The target is DUF2188 domain-containing protein from Actinomycetes.

Target sequence: MMDRTVLHVVPRSGHWHVEKDEVGVATSDTKEKAVELAREAAGRSKPSQVVVHGEDGQIQDEFTYQDDPFPPRG

Starting antibody Fv, with its heavy chain (HC) and light chain (LC) each numbered sequentially: VH: QVQLVQSGAEVKKPGASVKVSCKAFGYTFNDYNMHWVRQAPGQGLEWVGNINPYNGLTNYAQKFQGRVTMTRDTSISTAYMELSRLRSDDTAVYYCARDNIPYVSFKIWGQGTMVTVSS VL: DIQMTQSPSSVSASVGDRVTIACRASESVRRYLNWYQQRPGKAPQLLIYAASHLHSGVPSRFSGSGSGTDFTLTINSLQPEDFATYYCQQVIKYPQTFGGGTKLEIK

All structures and binding outcomes described here are computed predictions, not measurements.

What does HC L57R, in CDR-H2, do to the starting design? The variant is predicted to bind more weakly, so the starting design remains the baseline. HC Leu57 rests against target Glu55 and Asp56. Arginine might seem a natural partner for these acidic residues, but the new complex cannot be modelled reliably, which leaves the cause of the loss uncertain.

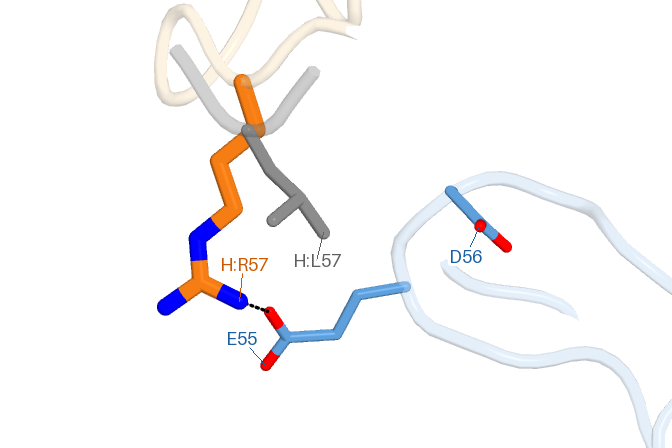
HC L57R beside target Glu55 and Asp56, with the old side chain in gray, the new one in orange and target residues in blue. Dashes in these pictures mark polar contacts in a single prediction; the text goes by what most predictions agree on, which may be fewer bonds.

How does HC N50D, also in CDR-H2, fare? Predicted affinity falls sharply, and the mutation is dropped. HC Asn50 forms a hydrogen bond with the backbone of target Asp56. There is no dependable structure for the variant, but aspartate lacks the amide's hydrogen-bond donor and would bring a negative charge close to an acidic loop. Either could contribute.

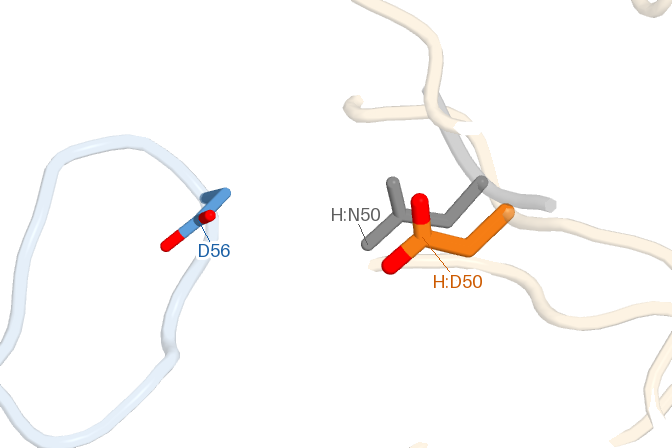
HC N50D, shown with target Asp56.

What happens with HC N33D, in CDR-H1? The design is predicted to bind far worse, and the baseline keeps its asparagine. HC Asn33 also hydrogen-bonds to the backbone of target Asp56. The variant's placement on the target is uncertain, so a missing donor and charge repulsion are again only plausible explanations.

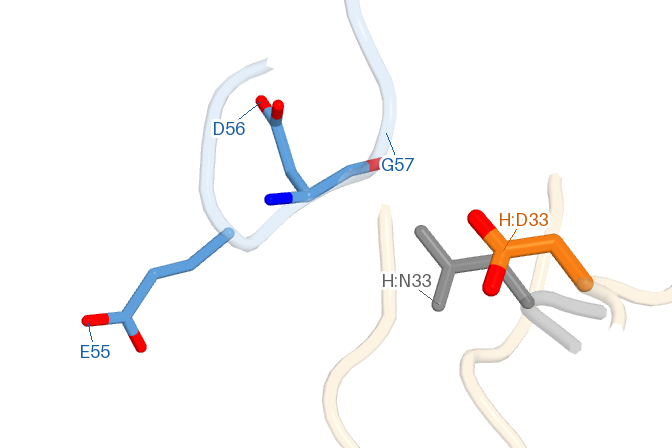
HC N33D near target Glu55, Asp56 and Gly57.

And HC N33K, at the same position? The predicted effect is negative, though less severe than with aspartate, and HC Asn33 stays. No trustworthy model shows what replaces its bond to the target Asp56 backbone. Since both charges do worse, the position probably calls for the size and hydrogen-bonding geometry of a neutral amide.

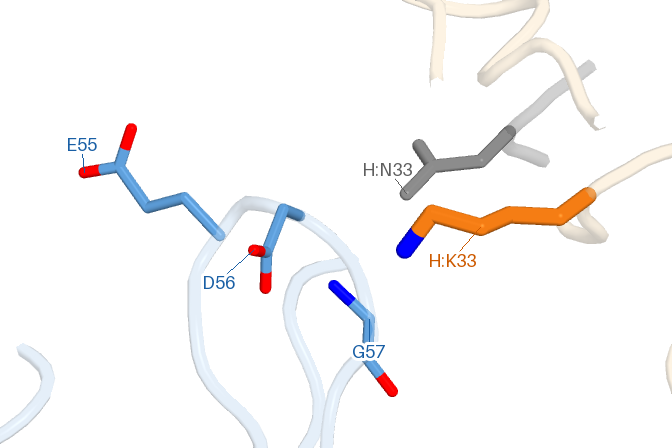
HC N33K near target Glu55, Asp56 and Gly57.

What follows from HC N50R? Predicted affinity falls, less steeply than with aspartate, and the baseline is unchanged. The arginine's contacts cannot be assigned with confidence. Its long side chain may be unable to reproduce the bond from HC Asn50 to the target Asp56 backbone, even though its charge complements the loop.

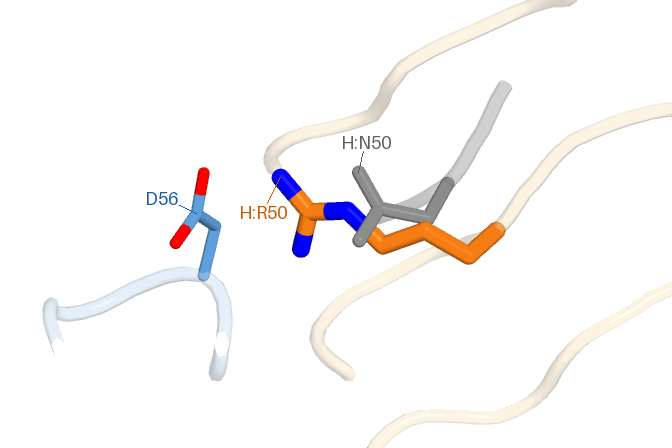
HC N50R, shown with target Asp56.

How does the design respond to LC R30N, in CDR-L1? It is predicted to bind about as well as before, and the mutation is not kept. LC Arg30 lies against target Glu62 and forms a salt bridge with it, whereas asparagine only grazes that residue. Elsewhere, the backbone of HC Asp31 gains a hydrogen bond to target Ser13. The salt bridge may be worth little, or the new bond may offset its loss.

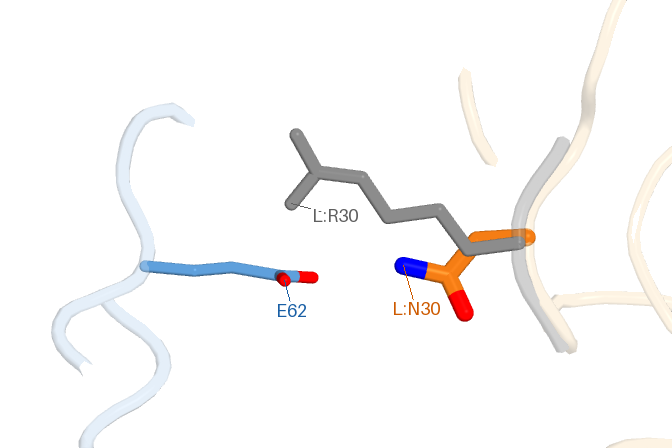
LC R30N beside target Glu62.

What is the effect of LC V91I, in CDR-L3? The variant is predicted to bind more tightly and becomes the baseline. Valine and isoleucine both make only glancing contact with target Ile59, so the contacts do not explain the gain. The extra carbon might fill space or steady the binder's loop.

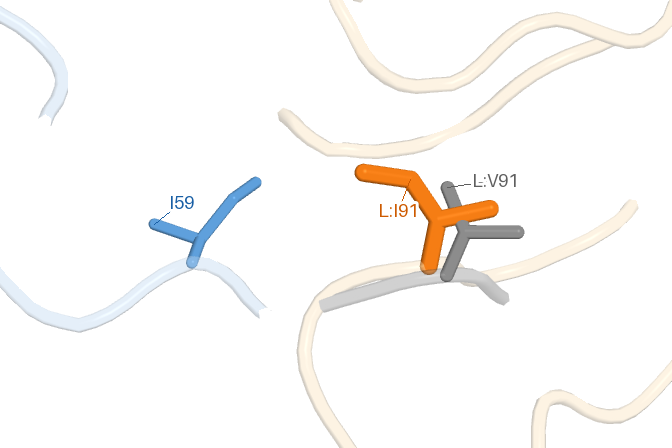
LC V91I beside target Ile59.

What does HC N30T, in CDR-H1, do to this baseline? The modelled interface improves, and the mutation is carried forward with LC V91I. In the baseline model, HC Asn30 hardly reaches target Ser13, while threonine hydrogen-bonds to it through both backbone and side chain. A short, branched residue bearing a hydroxyl seems well suited to meeting this small polar residue on a target loop.

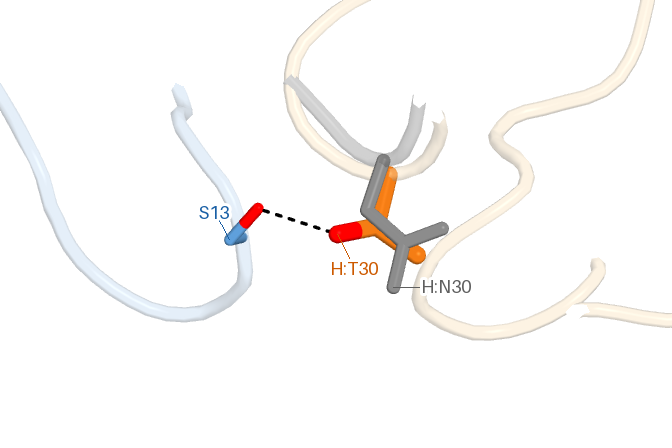
HC N30T, shown with target Ser13.

How does HC Y103N, in CDR-H3, compare? Predicted affinity is essentially unchanged, so tyrosine stays. The ring of HC Tyr103 sits against target His8, and the smaller asparagine gives up most of that contact. This suggests that the aromatic packing contributes little in this baseline.

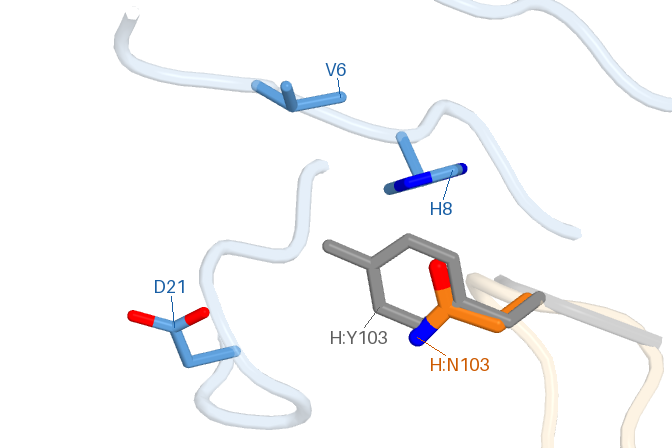
HC Y103N with target Val6, His8 and Asp21.

What comes of HC N52I, in CDR-H2? The modelled interface deteriorates markedly, and the mutation is rejected. HC Asn52 hydrogen-bonds to the backbone of target Glu55. The isoleucine side chain cannot do so and leans on target Asp56 instead.

The losses spread into CDR-H1. HC Asn33 loses a bond to the target Glu55 backbone, the HC Asp31 backbone loses its bond to target Ser13, and HC Tyr32 no longer rests on target Arg12. The asparagine probably helps align both binder loops with the target, a role that hydrophobic contact does not appear to replace.

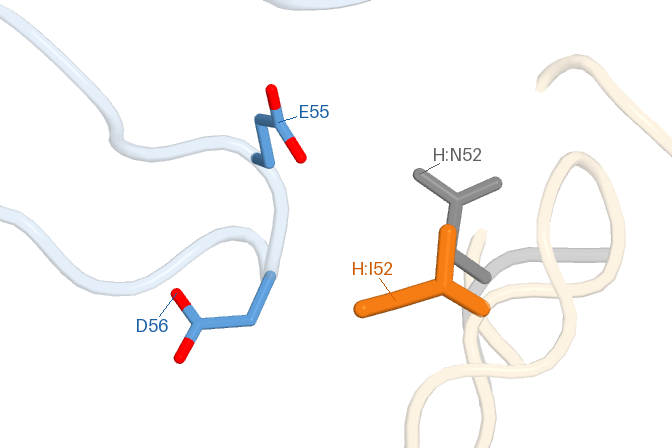
HC N52I beside target Glu55 and Asp56.

What happens with HC P102S, in CDR-H3? Predicted affinity rises, and the mutation joins HC N30T + LC V91I in the baseline. Proline lies against target His8 and Glu22. Serine keeps the His8 contact, hydrogen-bonds through its backbone to target His8 and His53, and bonds through its hydroxyl to target Glu19. Proline has neither a backbone NH nor a hydroxyl, so the gain plausibly comes from better pairing with these polar strand residues.

Other contacts shift in this step. The HC Asn100 backbone gains a bond to target Arg12, while HC Tyr32 loses its packing there. The bonds from HC Asn33 to the target Glu55 backbone and from HC Asn50 to the target Asp56 backbone also disappear, so the improvement is a net result.

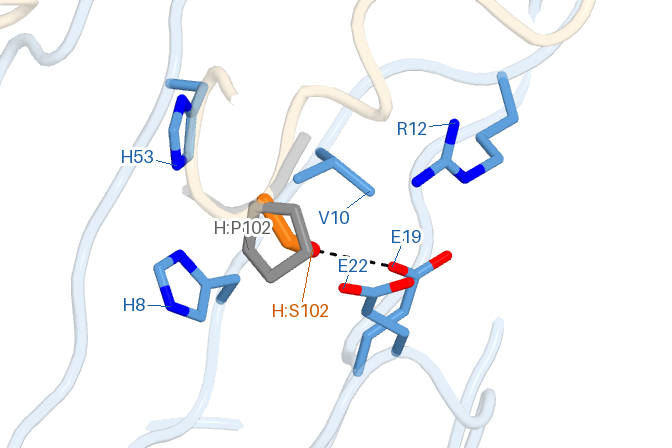
HC P102S among target His8, Val10, Arg12, Glu19, Glu22 and His53.

How does HC D31S, in CDR-H1, fare? The predicted effect is neutral, and aspartate is retained. Serine preserves the binder's backbone bonds to target Arg12 and Ser13 and the side-chain bond to Ser13, losing only the packing against Arg12. Negative charge therefore seems unnecessary here, despite the nearby arginine.

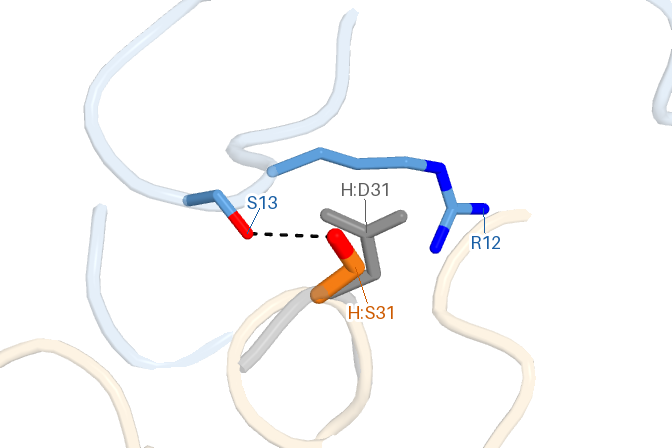
HC D31S beside target Arg12 and Ser13.

What does LC H53I, in CDR-L2, do? Predicted affinity stays about level, and the baseline stands. LC His53 touches target Met2, while isoleucine makes no lasting contact with the target. The contact at the target's N-terminus appears to be dispensable.

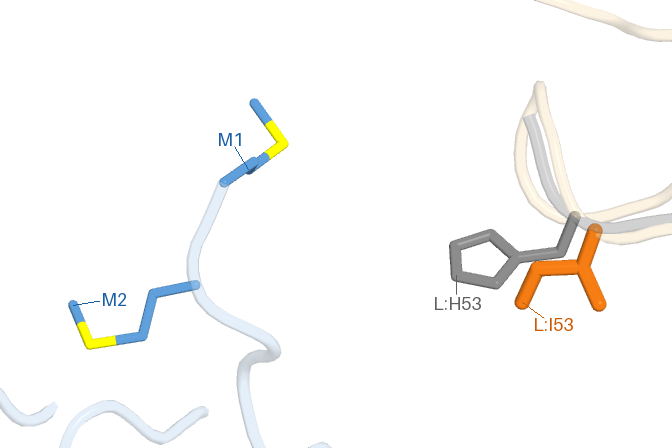
LC H53I near target Met1 and Met2.

What is the result of HC I101G, in CDR-H3? The variant is predicted to bind about as tightly as the baseline and is not adopted. HC Ile101 nestles against target Val10, Pro11 and His53, and its backbone bonds to His53. Glycine merely brushes target Val10, Arg12 and His53.

Meanwhile, HC Tyr32 regains its packing on target Arg12, and HC Asn33 and Asn50 recover their bonds to the backbones of target Glu55 and Asp56, respectively. The HC Asp31 backbone loses its bond to target Arg12. On balance, these shifts may compensate for the missing side chain.

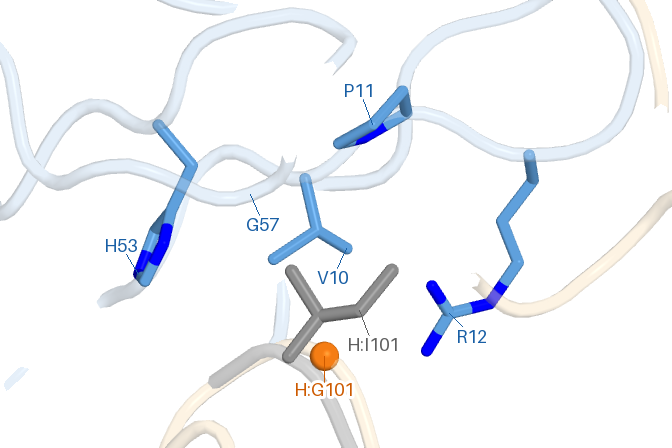
HC I101G among target Val10, Pro11, Arg12, His53 and Gly57.

And LC H53R? The modelled interface is neither clearly better nor worse, so histidine stays. Arginine exchanges the contact with target Met2 for a salt bridge to target Asp21. Charged groups must shed water to pair, which may cancel the benefit. The similar result with isoleucine suggests that this position has little influence.

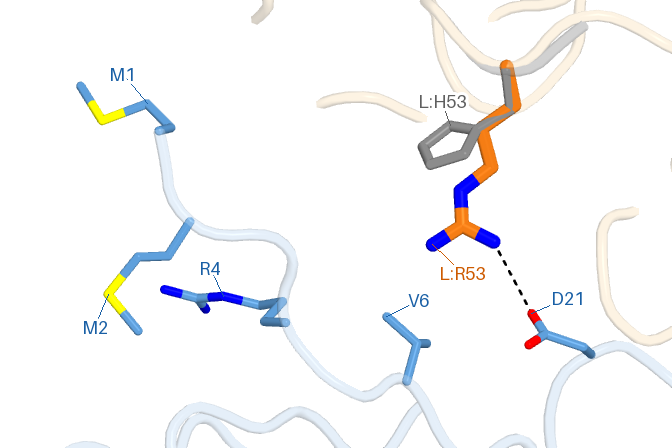
LC H53R with target Met1, Met2, Arg4, Val6 and Asp21.

How does the design respond to LC Y94L, in CDR-L3? Predicted affinity hardly moves, and the mutation is set aside. LC Tyr94 lies against target Asp56 and Gln58 and hydrogen-bonds to the Asp56 backbone, but leucine keeps only the Gln58 contact. HC Asp31 also loses its packing on target Arg12. New contacts may make up the difference: HC Ile101 meets target Gly57, and the LC Ile92 backbone bonds to target Gln58.

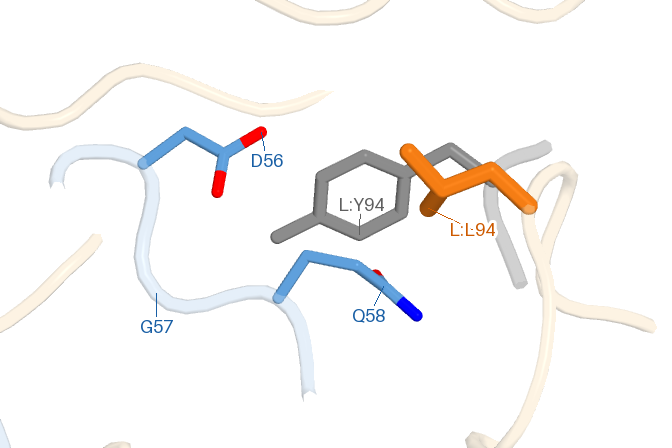
LC Y94L beside target Asp56, Gly57 and Gln58.

What follows from HC I101N? The design is predicted to bind much as before, and isoleucine is kept. Asparagine still rests on target Val10 but gives up the packing on target Pro11 and His53 and the backbone bond to His53. Elsewhere, HC Asn50 regains its bond to the target Asp56 backbone, and HC Asn59 settles against that same residue. As with glycine, contacts at the acidic loop may balance those lost by CDR-H3.

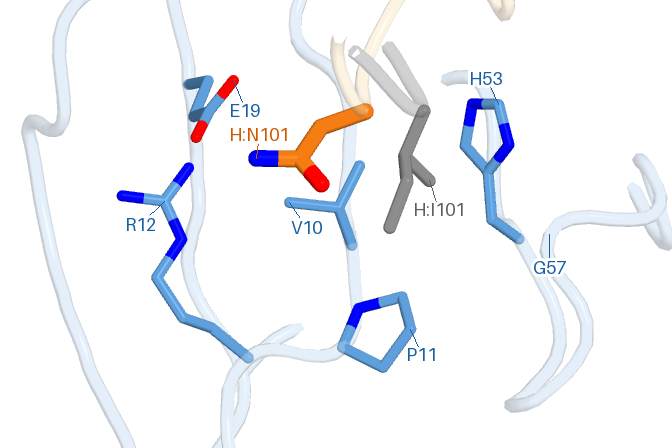
HC I101N among target Val10, Pro11, Arg12, Glu19, His53 and Gly57.

The best design overall carries HC N30T + HC P102S + LC V91I. It is predicted to bind far more tightly than the starting design, and its interface is modelled with confidence.

Final sequence: VH: QVQLVQSGAEVKKPGASVKVSCKAFGYTFTDYNMHWVRQAPGQGLEWVGNINPYNGLTNYAQKFQGRVTMTRDTSISTAYMELSRLRSDDTAVYYCARDNISYVSFKIWGQGTMVTVSS VL: DIQMTQSPSSVSASVGDRVTIACRASESVRRYLNWYQQRPGKAPQLLIYAASHLHSGVPSRFSGSGSGTDFTLTINSLQPEDFATYYCQQIIKYPQTFGGGTKLEIK

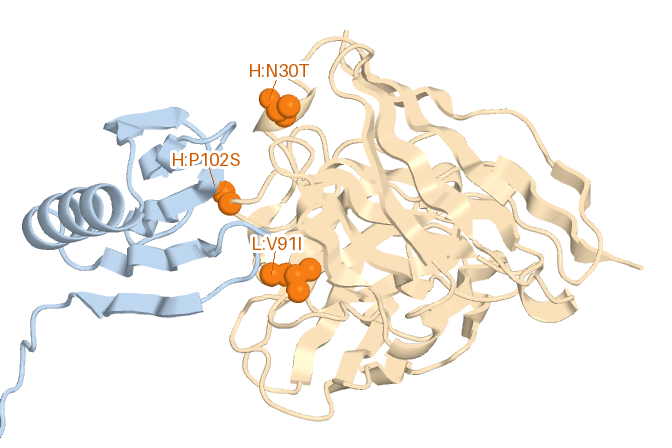
The whole final complex, with the target in pale blue, the binder in pale orange and the side chains that differ from the start as orange spheres.

Against this target, the predictions favor neutral amides facing the acidic Glu55 and Asp56 loop. HC Asn33, Asn50 and Asn52 are the most sensitive positions tested. In the final model HC Asn33 and Asn52 bond to that loop's backbone, while the HC Asn50 bond comes and goes among related variants. Leucine is preferred to arginine at HC 57, alongside the same loop.

The predictions also favor small hydroxyl-bearing side chains at HC 30, where threonine meets target Ser13, and at HC 102, where serine engages target His8, Glu19 and His53. Isoleucine is preferred to valine at LC 91, for reasons the contacts leave open. HC 31, 101 and 103 and LC 30, 53 and 94 tolerate the replacements tried, each taken singly.

The changes to avoid, on these predictions, are charge of either sign at HC 33 or 50, arginine at HC 57, and a hydrophobic residue such as isoleucine at HC 52. No step that adds a positive charge near the target's acidic residues raises predicted affinity, and well-placed hydrogen bonds from short polar residues appear to matter more.